The target is ribosomal protein S14 from Burkholderiaceae.

Target sequence: MNIRVLERLSDSTLALSWHDPTSFNYSEQVWSLCTARKRGTCALSGQAIRRGQPVYRPRRVGSSVPLNSGAMILALALTPCEEEAAVASD

Starting minibinder sequence: PSLRMRRFLRPIFMRFARRILENAPNATDEQVESMLDRRVMGHDGDFDRKGFDQVEIDKLFLEFLDRFLEERRALQ

All structures and effects reported here came from computational prediction, and none was measured.

## Variant 1: D37N and Q54Y

Scoring of D37N with Q54Y placed the variant below the running best, the starting design, in predicted binding. D37, on binder helix 2, had formed salt bridges with target R37 and R57 and rested against K38. Q54, on helix 3, had only grazed the target. The variant could not be placed reliably. Losing the acid beside those arginines was a plausible cause, though the bulky tyrosine may have contributed.

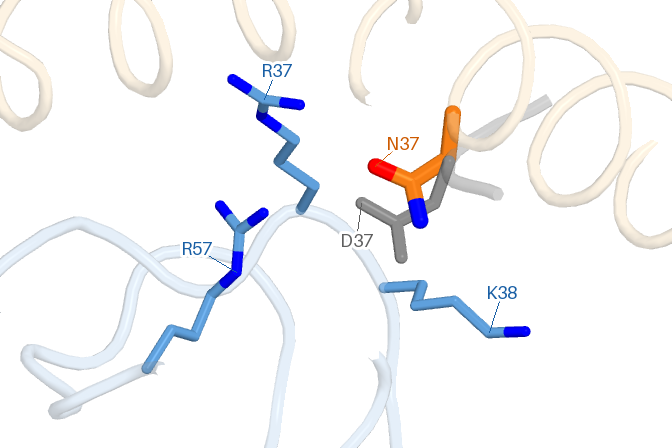
D37N beside target R37, K38 and R57, with the old side chain gray, the new one orange and target residues blue. Dashes in these pictures mark polar contacts in a single prediction; only those that persist from model to model count as bonds in the text.

## Variant 2: Q54V and F61E

With Q54V and F61E, the binder was predicted to bind less readily. F61, on helix 3, had lain against target R37, and the variant had no dependable pose. An arginine offers a flat face and a hydrocarbon stem as well as a charge, so the ring may have suited it better than glutamate did. Q54V's share was unknown.

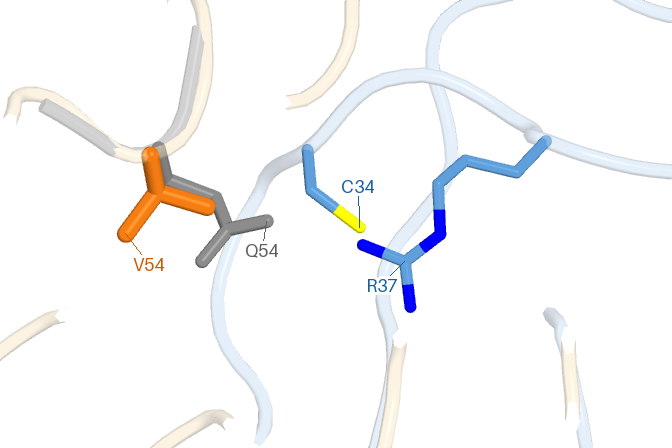
Q54V near target C34 and R37, with the variant laid onto the earlier design's pose.

## Variant 3: G42S and D58L

The G42S and D58L variant seemed, in the model, to bind less strongly than the running best. The backbone of binder G42 had hydrogen-bonded to target R60. D58, on helix 3, had paired with target R37 and hydrogen-bonded to the backbone of T35, in a strand. Leucine can do neither job, which may explain why no clear binding arrangement emerged, although G42S was not tested alone.

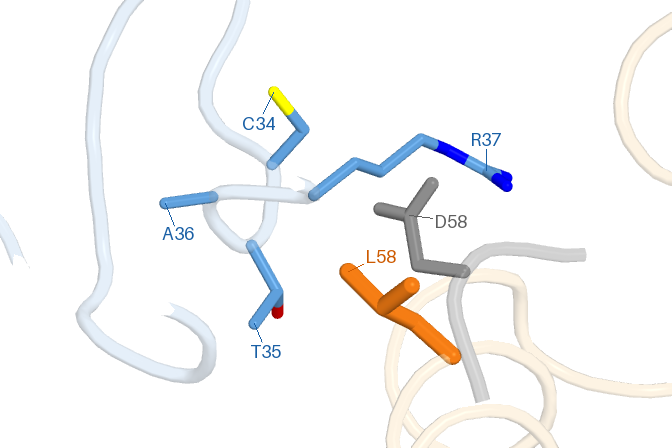
D58L beside target C34, T35, A36 and R37.

## Variant 4: M41E and D58E

M41E with D58E ranked below the running best in predicted binding. Binder M41 had only brushed target R37, R57, R60 and S69. D58E kept the charge, yet the complex became uncertain. The longer side chain may have fitted poorly between target T35 and R37, or M41E may have been responsible.

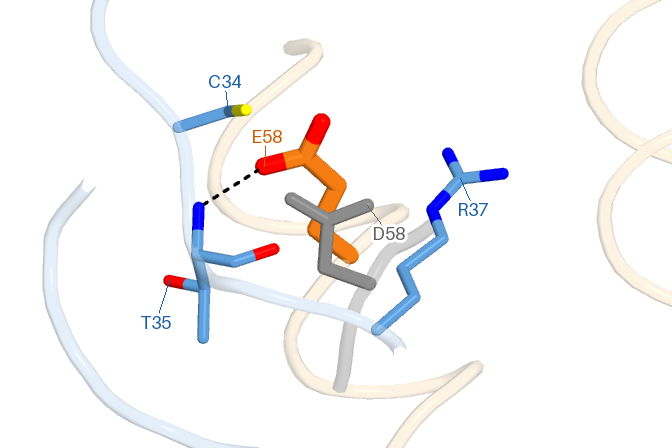
D58E beside target C34, T35 and R37.

## Variant 5: D58W

Given D58W alone, the binder was expected to bind less readily, and it could not be positioned with confidence. This isolated position 58. A large ring was probably a poor substitute for a short acid that reached both the target's T35 backbone and R37.

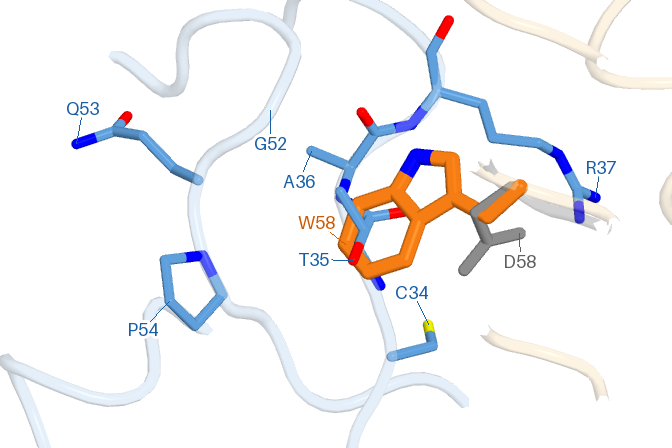
D58W, laid onto the earlier design's pose, near target T35, R37 and neighboring residues.

## Variant 6: E30D and D44Q

The E30D and D44Q variant was predicted to bind far more strongly, and it became the running best. On helix 2, E30 had made no consistent contact, whereas D30 formed a salt bridge with target R39. Q44, like D44, only skimmed target R37 and R60. Binder D37 also gained a salt bridge with target K38, and both D37 and V40 settled against target R37. Neither change could be credited alone.

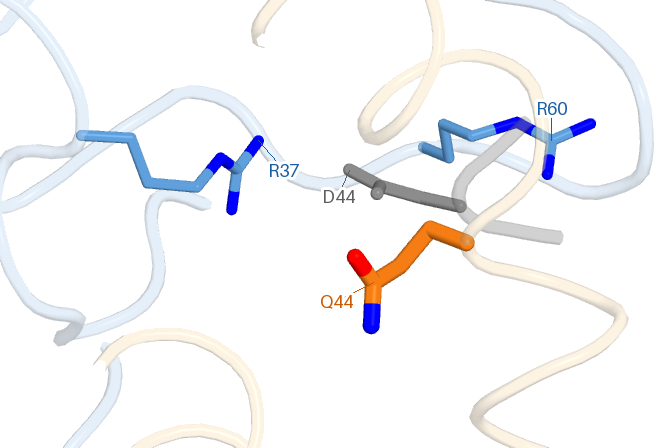
D44Q near target R37 and R60.

## Variant 7: E33L and L62F

Scoring put E33L with L62F far below the running best in predicted binding, with no trustworthy pose. Binder E33 had formed a salt bridge with target R51, hydrogen-bonded to the R39 backbone and leaned on K38. L62, on helix 3, had nestled against target R37 and R51. Leucine could not replace E33's polar bonds, and phenylalanine may have crowded the arginines.

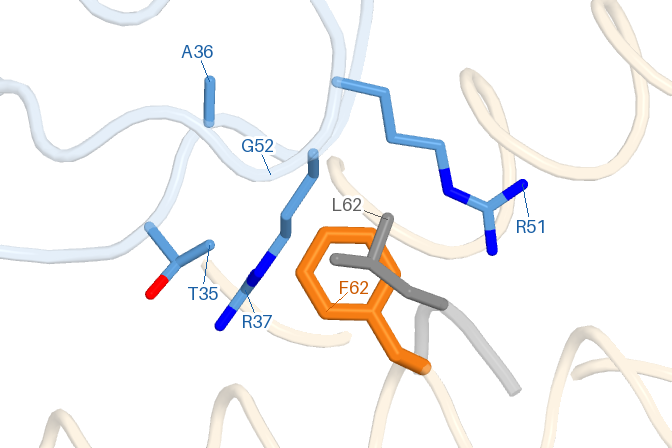
L62F near target T35, A36, R37, R51 and G52.

## Variant 8: V40T and D58S

With V40T and D58S, the binder was modelled as binding less readily. T40 still touched target R37. S58 kept the bond to the target's T35 backbone but traded the R37 salt bridge for a hydrogen bond. Despite new contacts from binder Q44 and V55, E33 lost its bond to the target's R39 backbone, and packing against target K38 and R51 thinned. A small polar residue at 58 seemed compatible with the pose, though the lost charge or V40T may have weakened it.

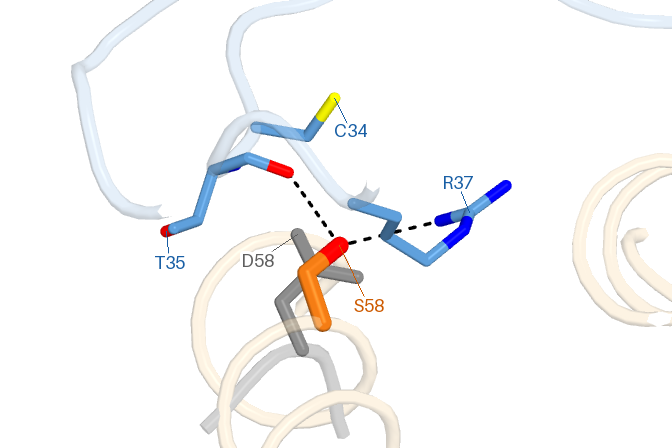
D58S beside target C34, T35 and R37.

## Variant 9: L62D and D66Q

The L62D and D66Q variant appeared far weaker than the running best in predicted binding, and its placement was unresolved. Both positions had engaged target R51, L62 through packing and D66 through a salt bridge. Moving the acid one helical turn evidently did not make up for losing those contacts.

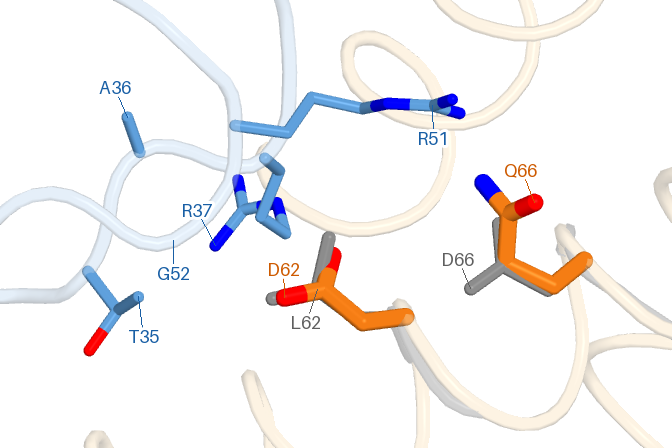
L62D and D66Q, laid onto the earlier design's pose, near target R37, R51 and neighboring residues.

## Variant 10: F61D

F61D fell far below the running best in predicted binding, leaving no reliable pose. An acid near target R37 might look attractive, but binder D37 and D58 already paired with that arginine. As variant 2 had hinted, position 61 probably needed to provide a nonpolar surface.

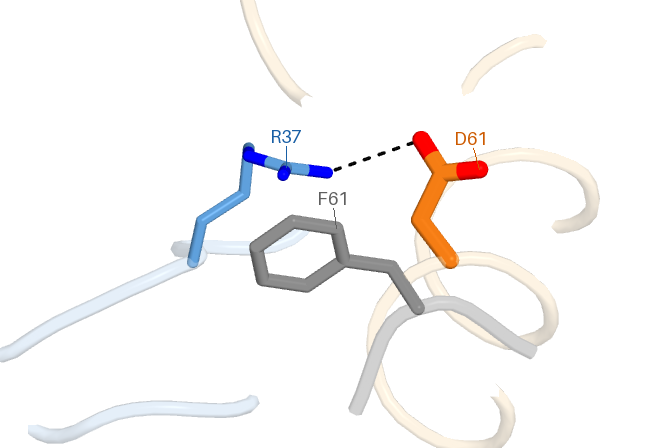
F61D beside target R37.

## Variant 11: E33Y

Carrying E33Y, the binder was predicted to bind far less readily and could not be docked convincingly. Tyrosine can hydrogen-bond, but it is bulky and cannot replace the salt bridge to target R51. Together with variant 7, this pointed to a need for an acid here.

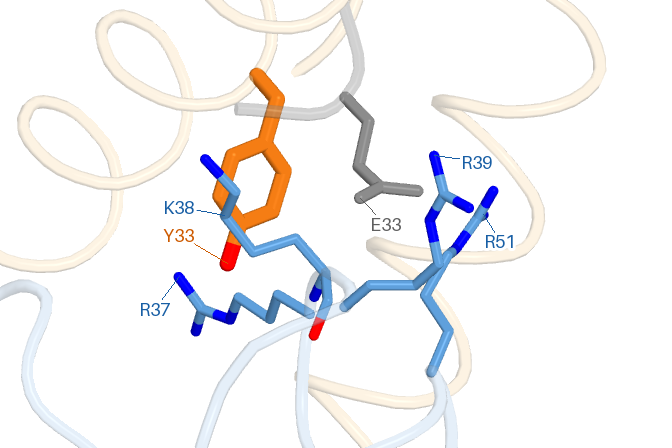
E33Y beside target R37, K38, R39 and R51.

## Variant 12: F8M

The F8M variant seemed, by prediction, to bind more strongly, and it became the running best. Neither residue at this helix 1 position made lasting contact with the target, and binder D58 even lost its packing against target R37. The contacts did not explain the gain.

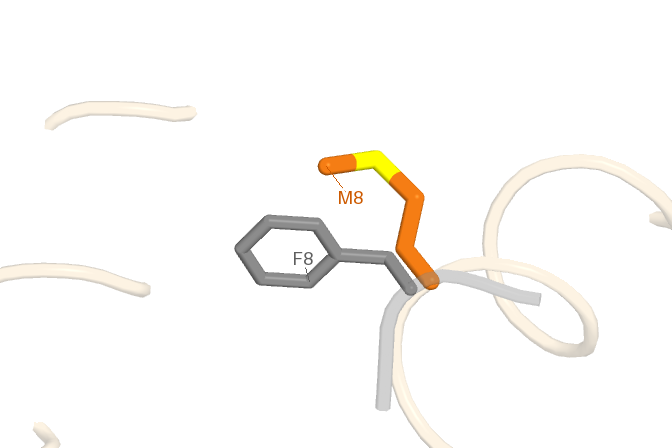
F8M, with no target residue close enough to be drawn.

## Variant 13: E33Y

E33Y, now tried alongside M8, again landed far below the running best in predicted binding, without a credible pose. The helix 1 change had apparently not reduced the binder's dependence on E33's bonds to target R51 and R39.

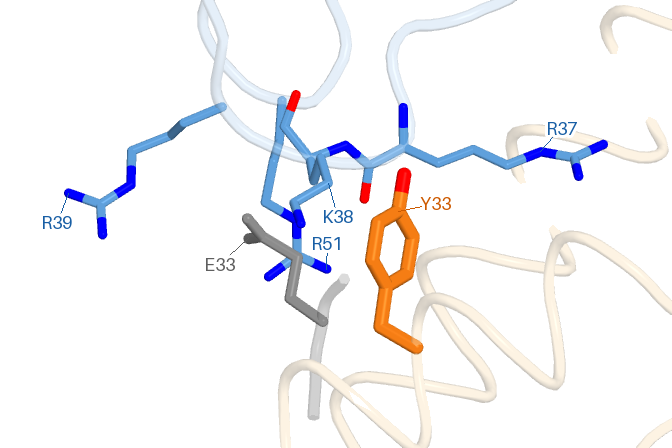
E33Y near target R37, K38, R39 and R51.

## Variant 14: D30S

With D30S, the binder was expected to bind about as before, so D30 stayed. The salt bridge to target R39 gave way to a glancing contact. That bridge therefore seemed dispensable, and an unlikely sole explanation for variant 6.

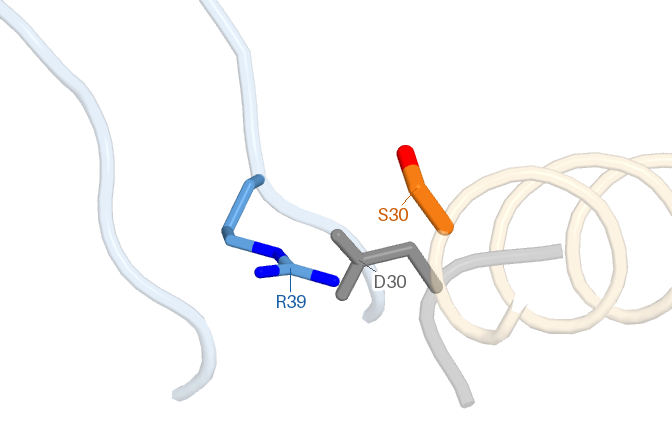
D30S beside target R39.

## Variant 15: V55T

The V55T variant was predicted to bind about as strongly as the running best, and V55 was kept. Neither side chain at this helix 3 position touched the target consistently, so swapping a methyl for a hydroxyl probably had little to affect.

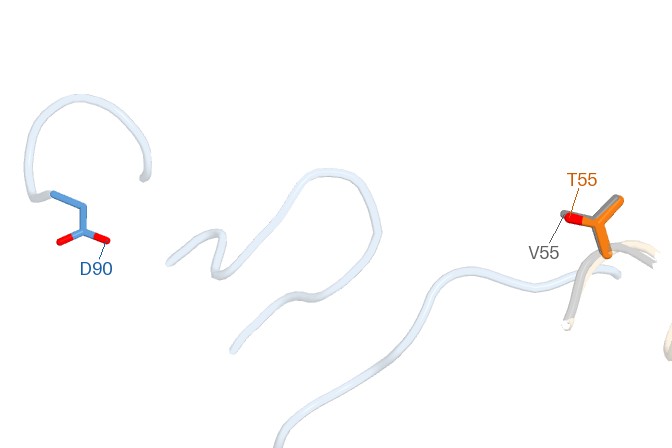
V55T with target D90.

## Variant 16: D30E and M41V

D30E with M41V rose above the running best in predicted binding and replaced it. The restored E30 rested against target R39 without the salt bridge. Where M41 had brushed several target residues, V41 sat against target V65, in a loop. That nonpolar contact was a plausible source of the gain, but the changes were not separated.

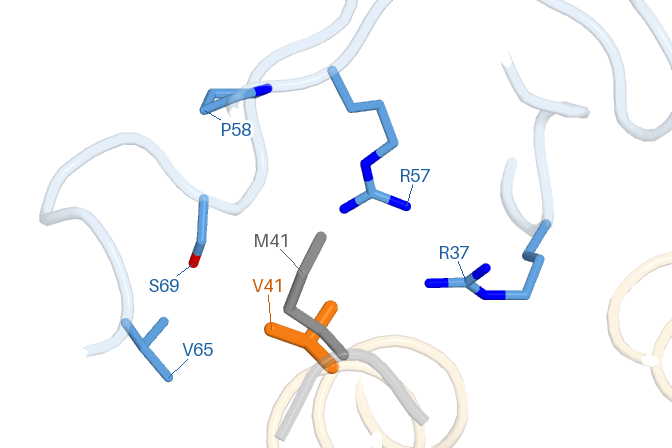
M41V near target R37, R57, P58, V65 and S69.

## Variant 17: M8F and Q44D

With M8F and Q44D, both starting residues, the binder was predicted to bind far less readily, and its pose became uncertain. M8 had made no regular contact and Q44 had only grazed target R60. At least one evidently mattered, for reasons the contacts did not reveal.

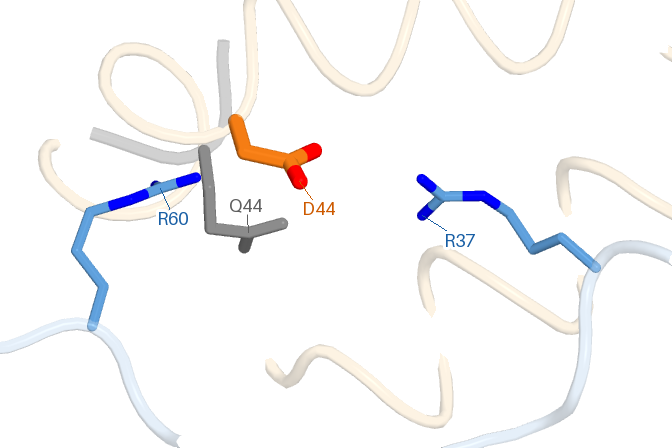
Q44D near target R37 and R60.

## What the predictions favored

Variant 16 was the best overall, with a confidently modelled interface and far better predicted binding than the start. Its net changes were F8M, M41V and D44Q.

Final sequence: PSLRMRRMLRPIFMRFARRILENAPNATDEQVESMLDRRVVGHQGDFDRKGFDQVEIDKLFLEFLDRFLEERRALQ

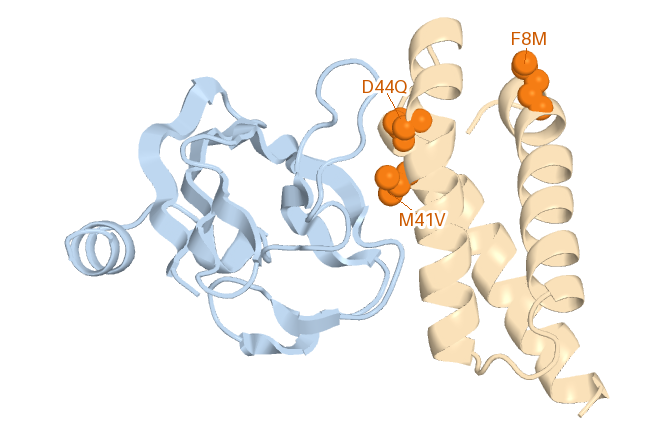
The final complex, with the target pale blue, the binder pale orange and side chains that differ from the start as orange spheres.

The predictions favored meeting the target's basic patch with both acids and nonpolar side chains from helices 2 and 3. In the final model, binder E33 paired with target R39 and R51, D37 with R37, K38 and R57, and D66 with R51. The short acid D58 reached target R37 and the T35 backbone. Binder V40, F61 and L62 covered target R37, L62 and L65 lay against R51, and V41 met V65. Of these, E33, D58 and F61 had support from single changes.

The predictions also favored keeping M8 and Q44 despite their minimal contact, while positions 30 and 55 tolerated small polar residues. They argued against bulky, uncharged side chains at 33 or 58, and against putting an acid in place of the packing residue at 61, or probably 62, simply because an arginine was nearby.